# Mutating a minibinder against a bacterial histidine kinase

Target, a bacterial histidine kinase (possibly a single domain): MQSTYSQDWLCRRIVSESRDAVIFADQDGLIRLWNAGAVAMFGYRAAEMEGKGLDRIIPEALRARHNEGFRRVMAKGESRYAANLLAVPGLRKDGVRLSLEFTITLIKDDAGEVLGAAAIIRDVSIRWQRDQELKKRLAELEGQGGGGASPDKEDLRTKP

Starting binder: SPYAKPDDTPEEQKEGLVYARELKEQMMYLLDKMDKLRELIRKNGPGNKKLNAALAATLKKTDAAVYDWYDIEVQ

The two are predicted to dock like this:
């Protein structure tokens, strides 16, 4: 009875069968875990991602900064976001852009050295598209009044 | 940093998440804008100064938004 429901067995099944993407990248940024959710979300089979970097799922304009940040997190051994939900654009194999939300866990050995980072990723593209359509619809109903999505949201960085 | 930190209150964590989502929306918008500008440049030829300037400005804004995202993530 307990052998059928060992914690190890349950953890492997939960990870492998999750509809959310679960990936692990080692300290060099190479993929070592790519679950069924990641296959469905990004369109790459696990065999084609094993040992590859993260670039192909990151929009090209964002890659350099992502790779720099990843290296800093690996070298520092800390990420302030380990407990927080993060949000970034993603990229599917077919070139479709995704809206993603995710968490990161740094995986460390017994001596405290970082082995890599695991991410649990949810595709929120449908919600994002729906929200954009609602904003557009509200702006149309209000004429030229306000509302709707801003074409440029960079000003949010400068608000107290 | 406006992003949530591990020791923040629940209210502060919500504010950080809202900002992170808004920054993602900004990046999504800027990436779409770059795609549209590149297509216009392809149609009109590479010498159109107005389109080239708009693309350069958009690239600069995209890089700044990505840098702010990473400054918060790796802090």
């Amino acid at each position: 009875m307990q052998s059928t429901y060992s914690q190890d067995w349950l953890c492997r099944r939960i990870v492998s069968e999750s509809r959310d993407a679960v990936i692990f990248a080692d300290q060099d940024g190479l993929i070592r875990l790519w679950n069924a959710g990641a296959v469905a979300m990004f369109g790459y089979r696990a065999a084609e991602m094993e040992g590859k970097g993260l670039d192909r799922i990151i929009p090209e304009a964002l890659r350099a900064r992502h790779n720099e940040g990843f290296r800093r997190v690996m070298a520092k051994g800390e990420s302030r976001y380990a407990a927080n939900l993060l949000a970034v654009p993603g990229l599917r194999k077919d070139g479709v852009r995704l809206s993603l939300e995710f968490t990161i866990t740094l995986i460390k050995d017994d001596a405290g050295e970082v082995l890599g980072a695991a991410a649990i990723i949810r595709d929120v593209s449908i919600r994002w598209q729906r929200d954009q359509e609602l904003k557009k619809r509200l702006a149309e109903l209000e004429g030229q009044g306000g509302g709707g999505a801003s074409p440029d949201k960079e000003d949010l960085r400068t608000k107290p | 940093s406006p992003y949530a930190k591990p020791d923040d209150t629940p209210e502060e964590q919500k504010e950080g998440l809202v900002y992170a989502r808004e920054l993602k929306e900004q990046m999504m918008y800027l990436l779409d804008k770059m795609d549209k500008l590149r297509e216009l440049i392809r149609k009109n030829g590479p010498g159109n100064k107005k389109l080239n300037a708009a693309l350069a400005a958009t690239l600069k804004k995209t890089d700044a938004a990505v840098y702010d995202w990473y400054d918060i993530e790796v802090q």

All structures were predicted, and the outcomes were computed from them rather than measured.

## p.Tyr3Asn and p.Met27Arg

In the starting binder, the first incumbent, loop residue Tyr3 lay against target Tyr81, and Met27 in helix 1 touched target Leu62 and Pro89. With asparagine and arginine in their places, the mutant scored below the incumbent and was dropped.

No reliable binding pose emerged. A charge may have been unwelcome beside nonpolar Leu62 and Pro89, though losing the tyrosine ring could also have mattered.

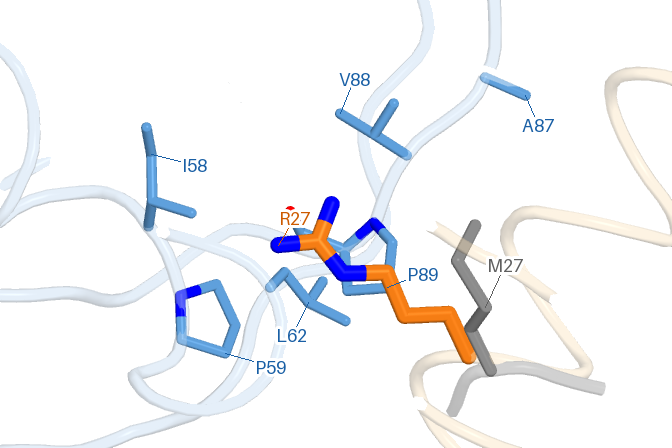
Binder p.Met27Arg is overlaid on the earlier pose near target Leu62 and Pro89, with the old side chain gray, the new one orange and target residues blue. Throughout, dashed lines are the polar contacts of just the one model drawn; the text counts only contacts that most of the models share.

## p.Leu17Tyr and p.Asp68Glu

Binder Leu17 in helix 1 rested on target Leu85, while Asp68 in helix 2 had no consistent partner. Enlarging both left predicted affinity about the same, so the incumbent stayed.

Tyr17 still touched target Leu85, suggesting that either side chain could cover it. Glu68 only grazed target Leu156, and binder Lys61 lost its salt bridge to target Glu154.

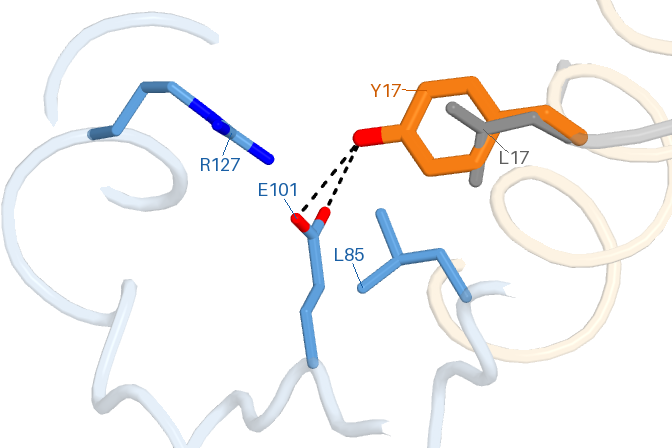
Binder p.Leu17Tyr is shown with target Leu85, Glu101 and Arg127.

## p.Leu31Tyr and p.Glu73Arg

Leu31 in binder helix 1 nestled against target Pro59, Pro89 and Arg97. Glu73 in helix 2 skimmed a target patch including Tyr81, Leu86 and Ile104. The mutant was inferior by the score and was set aside.

Its placement was too uncertain to assign contacts. Tyrosine may have crowded the prolines, and arginine kept a charge beside a largely nonpolar patch.

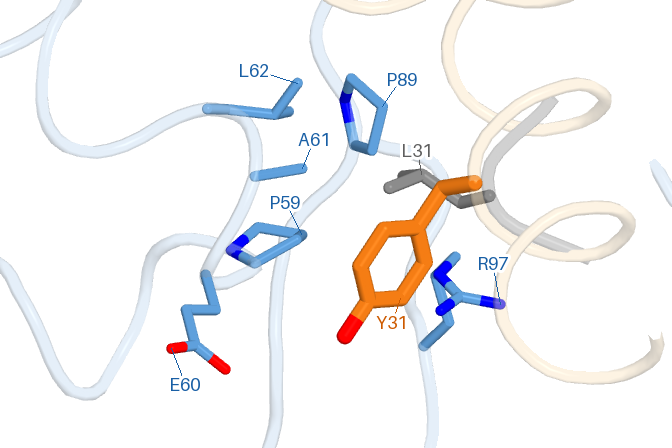
Binder p.Leu31Tyr is overlaid on the earlier pose beside target Pro59, Pro89 and Arg97.

## p.Met27Trp and p.Leu31Ile

Binder Met27 and Leu31, a helical turn apart, shared target Pro89 as a partner. Predicted affinity was lower with tryptophan and isoleucine, and neither was kept.

The prediction did not settle on a pose. Both replacements were hydrophobic, so shape may have been at issue: tryptophan is much bulkier than methionine, and isoleucine branches closer to the backbone than leucine.

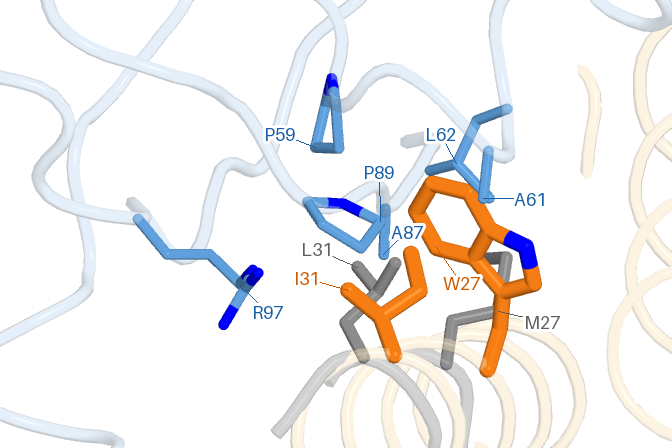
Binder p.Met27Trp and p.Leu31Ile are overlaid on the earlier pose near target Pro59, Leu62 and Pro89.

## p.Leu59Arg and p.Glu73Ile

In binder helix 2, Leu59 made no lasting contact, and Glu73 only brushed the area around target Leu86. This mutant scored far above the incumbent and replaced it, carrying both mutations forward.

Arg59 formed a salt bridge with target Glu60 and touched Ala61, while Ile73 packed against target Leu86. Each probably suited its surroundings better, although their contributions could not be separated. The binder also shifted: its Leu17 moved from target Leu85 to Tyr81 and Asn84, which its Tyr3 and Ala4 released.

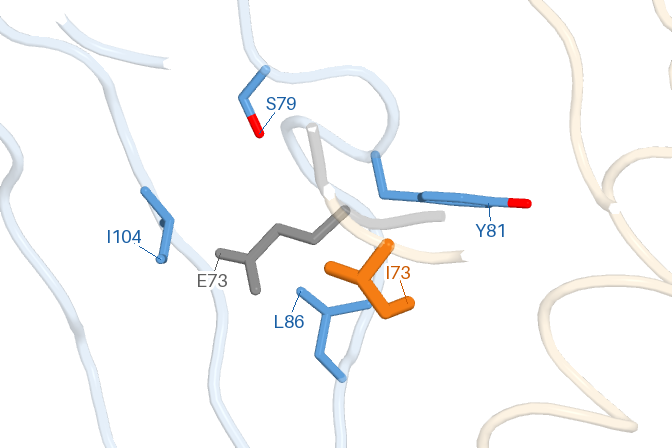
Binder p.Glu73Ile is shown among target Ser79, Tyr81, Leu86 and Ile104.

## p.Glu25Phe and p.Leu31Trp

Glu25 in binder helix 1 hydrogen-bonded to target Trp128 and Gln132. Leu31 lay against target Pro59, Pro89 and Arg97, with a backbone hydrogen bond to the last. Making both aromatic gave far lower predicted affinity, and the incumbent remained.

Phe25 touched target Trp128 and Trp31 additionally reached target Leu62, but those hydrogen bonds disappeared. The pose shifted, separating binder Met27 from target Leu62 and binder Met28 from target Trp128. The large rings may have displaced their neighbors.

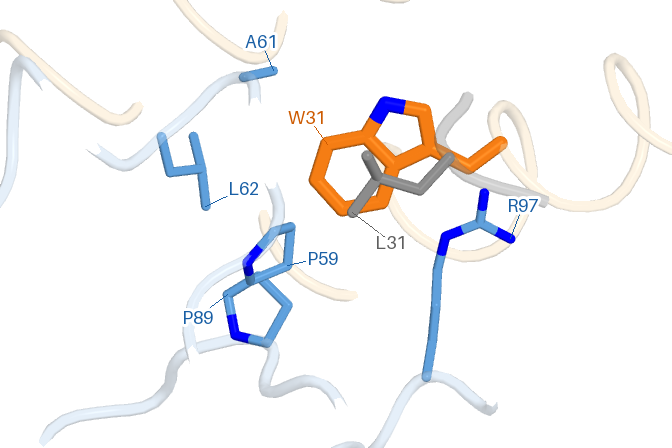
Binder p.Leu31Trp is shown with target Pro59, Leu62, Pro89 and Arg97.

## p.Val66Ser and p.Tyr67Asp

Val66 and Tyr67 in binder helix 2 both leaned on target Arg65, with Val66 also reaching target Leu62. The more polar mutant scored about level with the incumbent and was not adopted.

Ser66 kept only the Arg65 contact, and Asp67 formed a salt bridge with that arginine. The charge pair may have offset the lost packing.

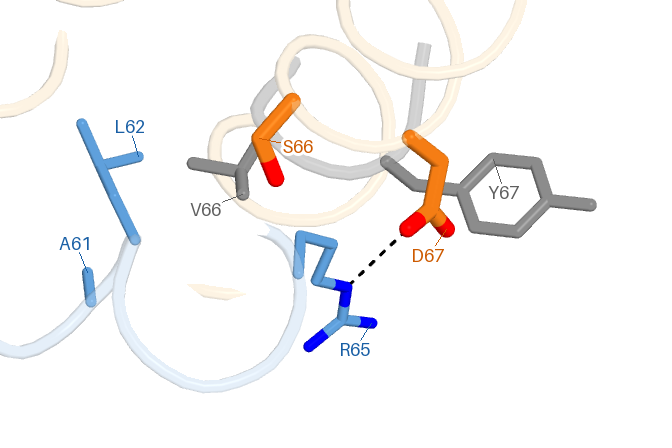
Binder p.Val66Ser and p.Tyr67Asp are shown beside target Ala61, Leu62 and Arg65.

## p.Lys24Tyr and p.Leu31Arg

Lys24 in binder helix 1 stretched across target strand residues Ala87, Val88 and Pro89 and hydrogen-bonded to Ser99. Binder Leu31 sat by target Pro59, Pro89 and Arg97. By the score, the mutant was far inferior, and it was discarded.

No dependable pose was found. Arg31 might have been repelled by target Arg97, or Tyr24 might have been too large to fit against the strand.

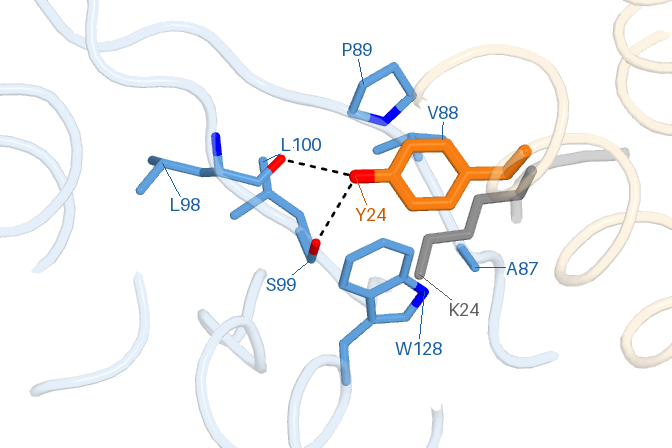
Binder p.Lys24Tyr is shown with target Ala87, Val88, Pro89 and Ser99.

## p.Arg21His and p.Leu31Ile

Arg21 in binder helix 1 made a salt bridge with target Glu101, close to the like-charged Arg127, while binder Leu31 covered target Pro59, Pro89 and Arg97. The mutant scored far below the incumbent, which stayed.

Its contacts could not be modelled with confidence. Histidine, shorter and mostly neutral, probably could not maintain the salt bridge, but Ile31 had also appeared in an earlier losing mutant.

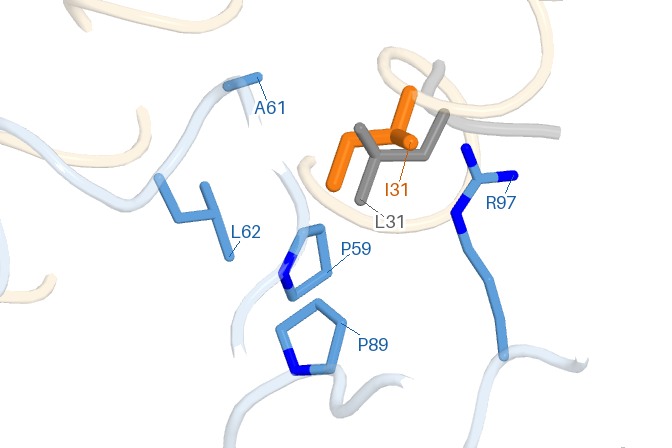
Binder p.Leu31Ile is shown near target Pro59, Pro89 and Arg97.

## p.Lys24His and p.Glu25Asp

Binder Lys24 spanned target Ala87 to Pro89 and hydrogen-bonded to Ser99, while binder Glu25 bonded to target Trp128 and Gln132. Predicted affinity was higher with histidine and aspartate, and this mutant became the incumbent.

His24 preserved the lysine's contacts and added target Trp128. Asp25 gave up Gln132, kept the hydrogen bond to Trp128 and formed a salt bridge with target Lys135. Binder Trp69 also reached target Phe102. A compact polar ring beside a short acid plausibly fitted this mixed surface better, though neither was tested alone.

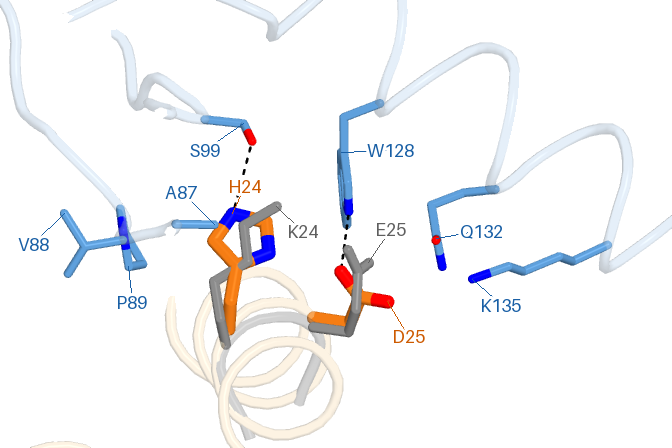
Binder p.Lys24His and p.Glu25Asp are shown with target Pro89, Ser99, Trp128 and Lys135.

## p.Tyr67Asn and p.Val74Ala

Binder Tyr67 rested on target Arg65, and Val74, at the end of helix 2, met target Gly69, Arg72 and Val73. Shrinking both left predicted affinity essentially unchanged, and the incumbent was retained.

Ala74 reached only Gly69. However, target Arg65 gained hydrogen bonds from Asn67 and a salt bridge from binder Asp71, which may have compensated.

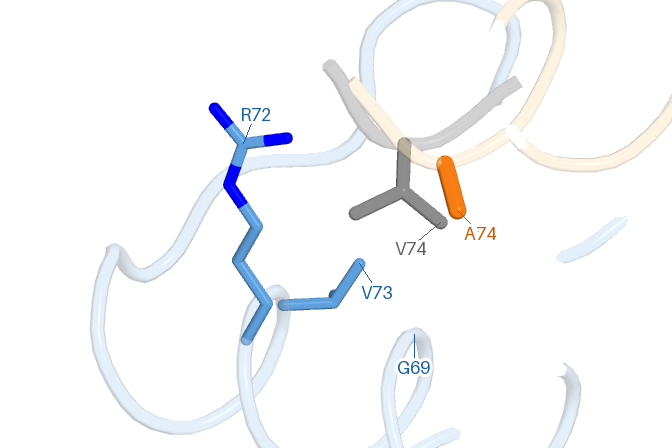
Binder p.Val74Ala is shown beside target Gly69, Arg72 and Val73.

## p.Asp71Pro and p.Ile73Leu

Late in binder helix 2, Asp71 grazed target Arg80 and Ile73 pressed against target Leu86. The mutant scored far below the incumbent and was rejected.

In a shifted pose, Pro71 touched target Arg65, while Leu73 left Leu86 and merely brushed target Tyr81. Binder Trp69 lost both its hydrogen bond to the backbone of target Ala87 and its contact with Phe102. Proline lacks a backbone amide hydrogen and may have distorted the helix, though the leucine could share responsibility.

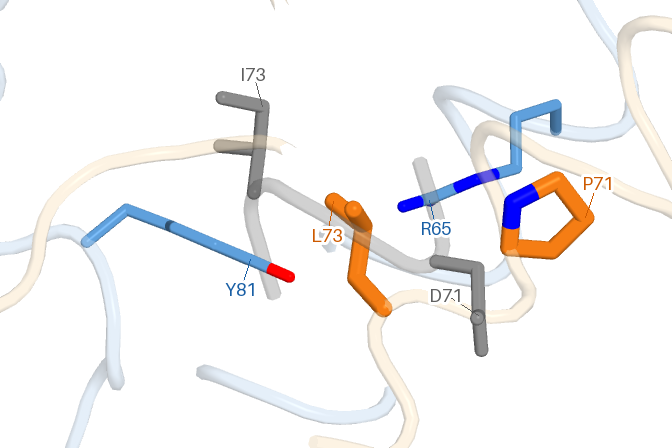
Binder p.Asp71Pro and p.Ile73Leu are shown near target Arg65 and Tyr81, with the old binder overlaid on the new pose.

## p.Met27Ile and p.Ile73Trp

Binder Met27 contacted target Leu62 and Pro89, and binder Ile73 covered target Leu86. With isoleucine and tryptophan substituted, the design was inferior by the score and was not kept.

Trp73 touched both Tyr81 and Leu86 of the target, but Ile27 scarcely reached the methionine's partners, and binder Trp69 lost target Phe102. Those losses may have outweighed the added contact.

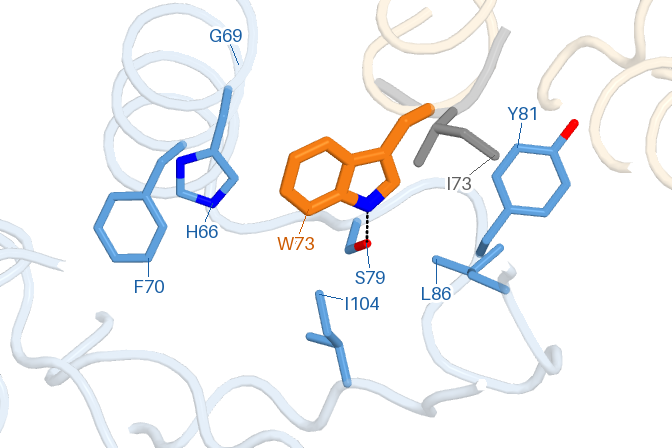
Binder p.Ile73Trp is shown among target Phe70, Tyr81, Leu86 and Ile104.

## p.Tyr3Phe and p.Tyr29Ile

Binder Tyr3 now only skimmed target Arg80, and Tyr29 in helix 1 had no regular partner. The mutant roughly tied with the incumbent, which stayed in place.

Phe3 remained marginal, while Ile29 met target Trp128. Binder Arg21 packed against target Glu101 but also neared the positive Arg127, so small gains and costs may have cancelled.

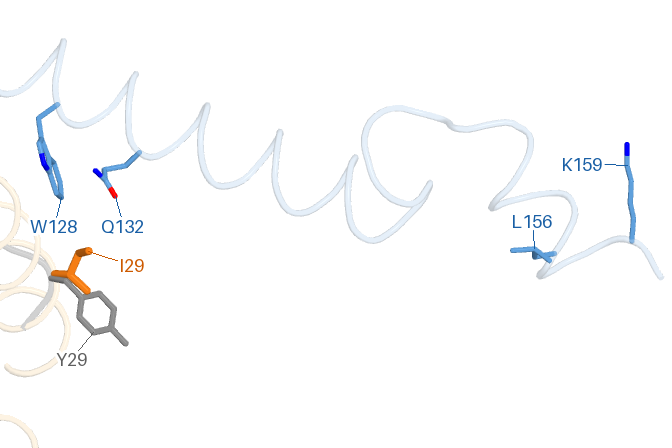
Binder p.Tyr29Ile is shown near target Trp128 and Gln132.

## p.Glu12Asp and p.Leu37Met

Neither Glu12 nor Leu37 in binder helix 1 consistently touched the target. Predicted affinity was about the same after these conservative mutations, and they were not carried forward.

Asp12 and Met37 likewise found no stable partners, which probably explains the indifference.

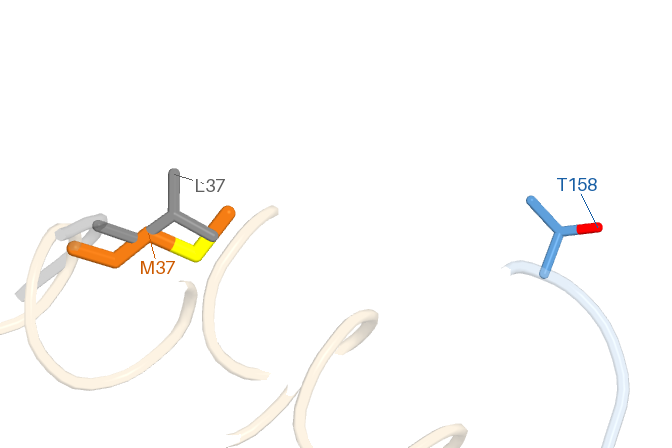
Binder p.Leu37Met is shown with target Thr158.

## p.Arg21Leu and p.Asp35Gln

Binder Arg21 paired with target Glu101 and hydrogen-bonded to the backbone of target Leu85. Further along helix 1, Asp35 paired with target Arg97. With both charges removed, the mutant scored below the incumbent and was dropped.

Leu21 hardly reached target Ala87, and Gln35 held Arg97 through a hydrogen bond alone. Losing the salt bridges was the likely cost.

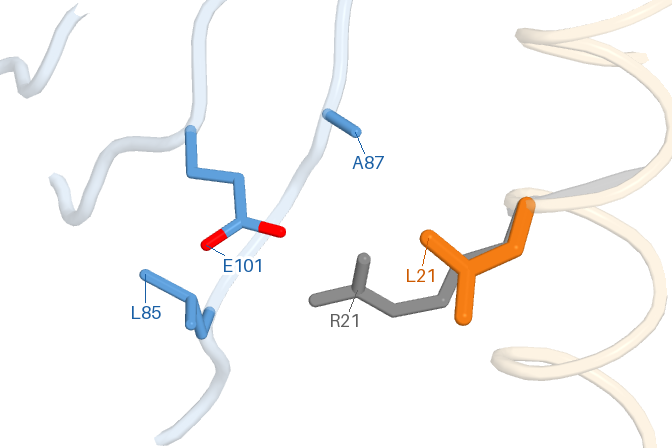
Binder p.Arg21Leu is shown beside target Leu85, Ala87 and Glu101.

## The final design and what the predictions favored

The best design of the series combined p.Lys24His, p.Glu25Asp, p.Leu59Arg and p.Glu73Ile. Its interface was modelled confidently, and its predicted affinity was far higher than the starting binder's.

Final binder: SPYAKPDDTPEEQKEGLVYARELHDQMMYLLDKMDKLRELIRKNGPGNKKLNAALAATRKKTDAAVYDWYDIIVQ

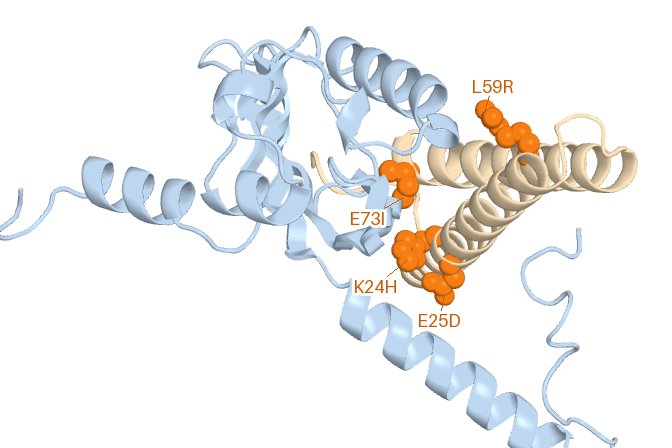
The whole final complex is shown with the target pale blue, the binder pale orange and the side chains that differ from the start as orange spheres.

Because mutations came in pairs, preferences at single positions remained inferences. In binder helix 1, the predictions favored nonpolar Met27 and Leu31 around target Pro89, alongside the unvaried Met28. Next to them, they favored a compact hydrogen-bonding ring, His24, reaching target Ser99 and Trp128.

Complementary charges surrounded this core: binder Arg21, Asp25, Asp35 and Arg59 faced target Glu101, Lys135, Arg97 and Glu60, respectively. In helix 2, the favored design placed a medium-sized hydrophobic residue, Ile73, on target Leu86, while the unvaried Trp69 engaged target Ala87, Val88 and Phe102. Binder positions 17, 66, 67 and 74 tolerated the alternatives tried.

The predictions argued against replacing binder Met27 or Leu31, even with other hydrophobic residues, since every mutant that did so scored lower. They also disfavored mutants that removed the positive charge at binder position 21 or put a proline late in helix 2.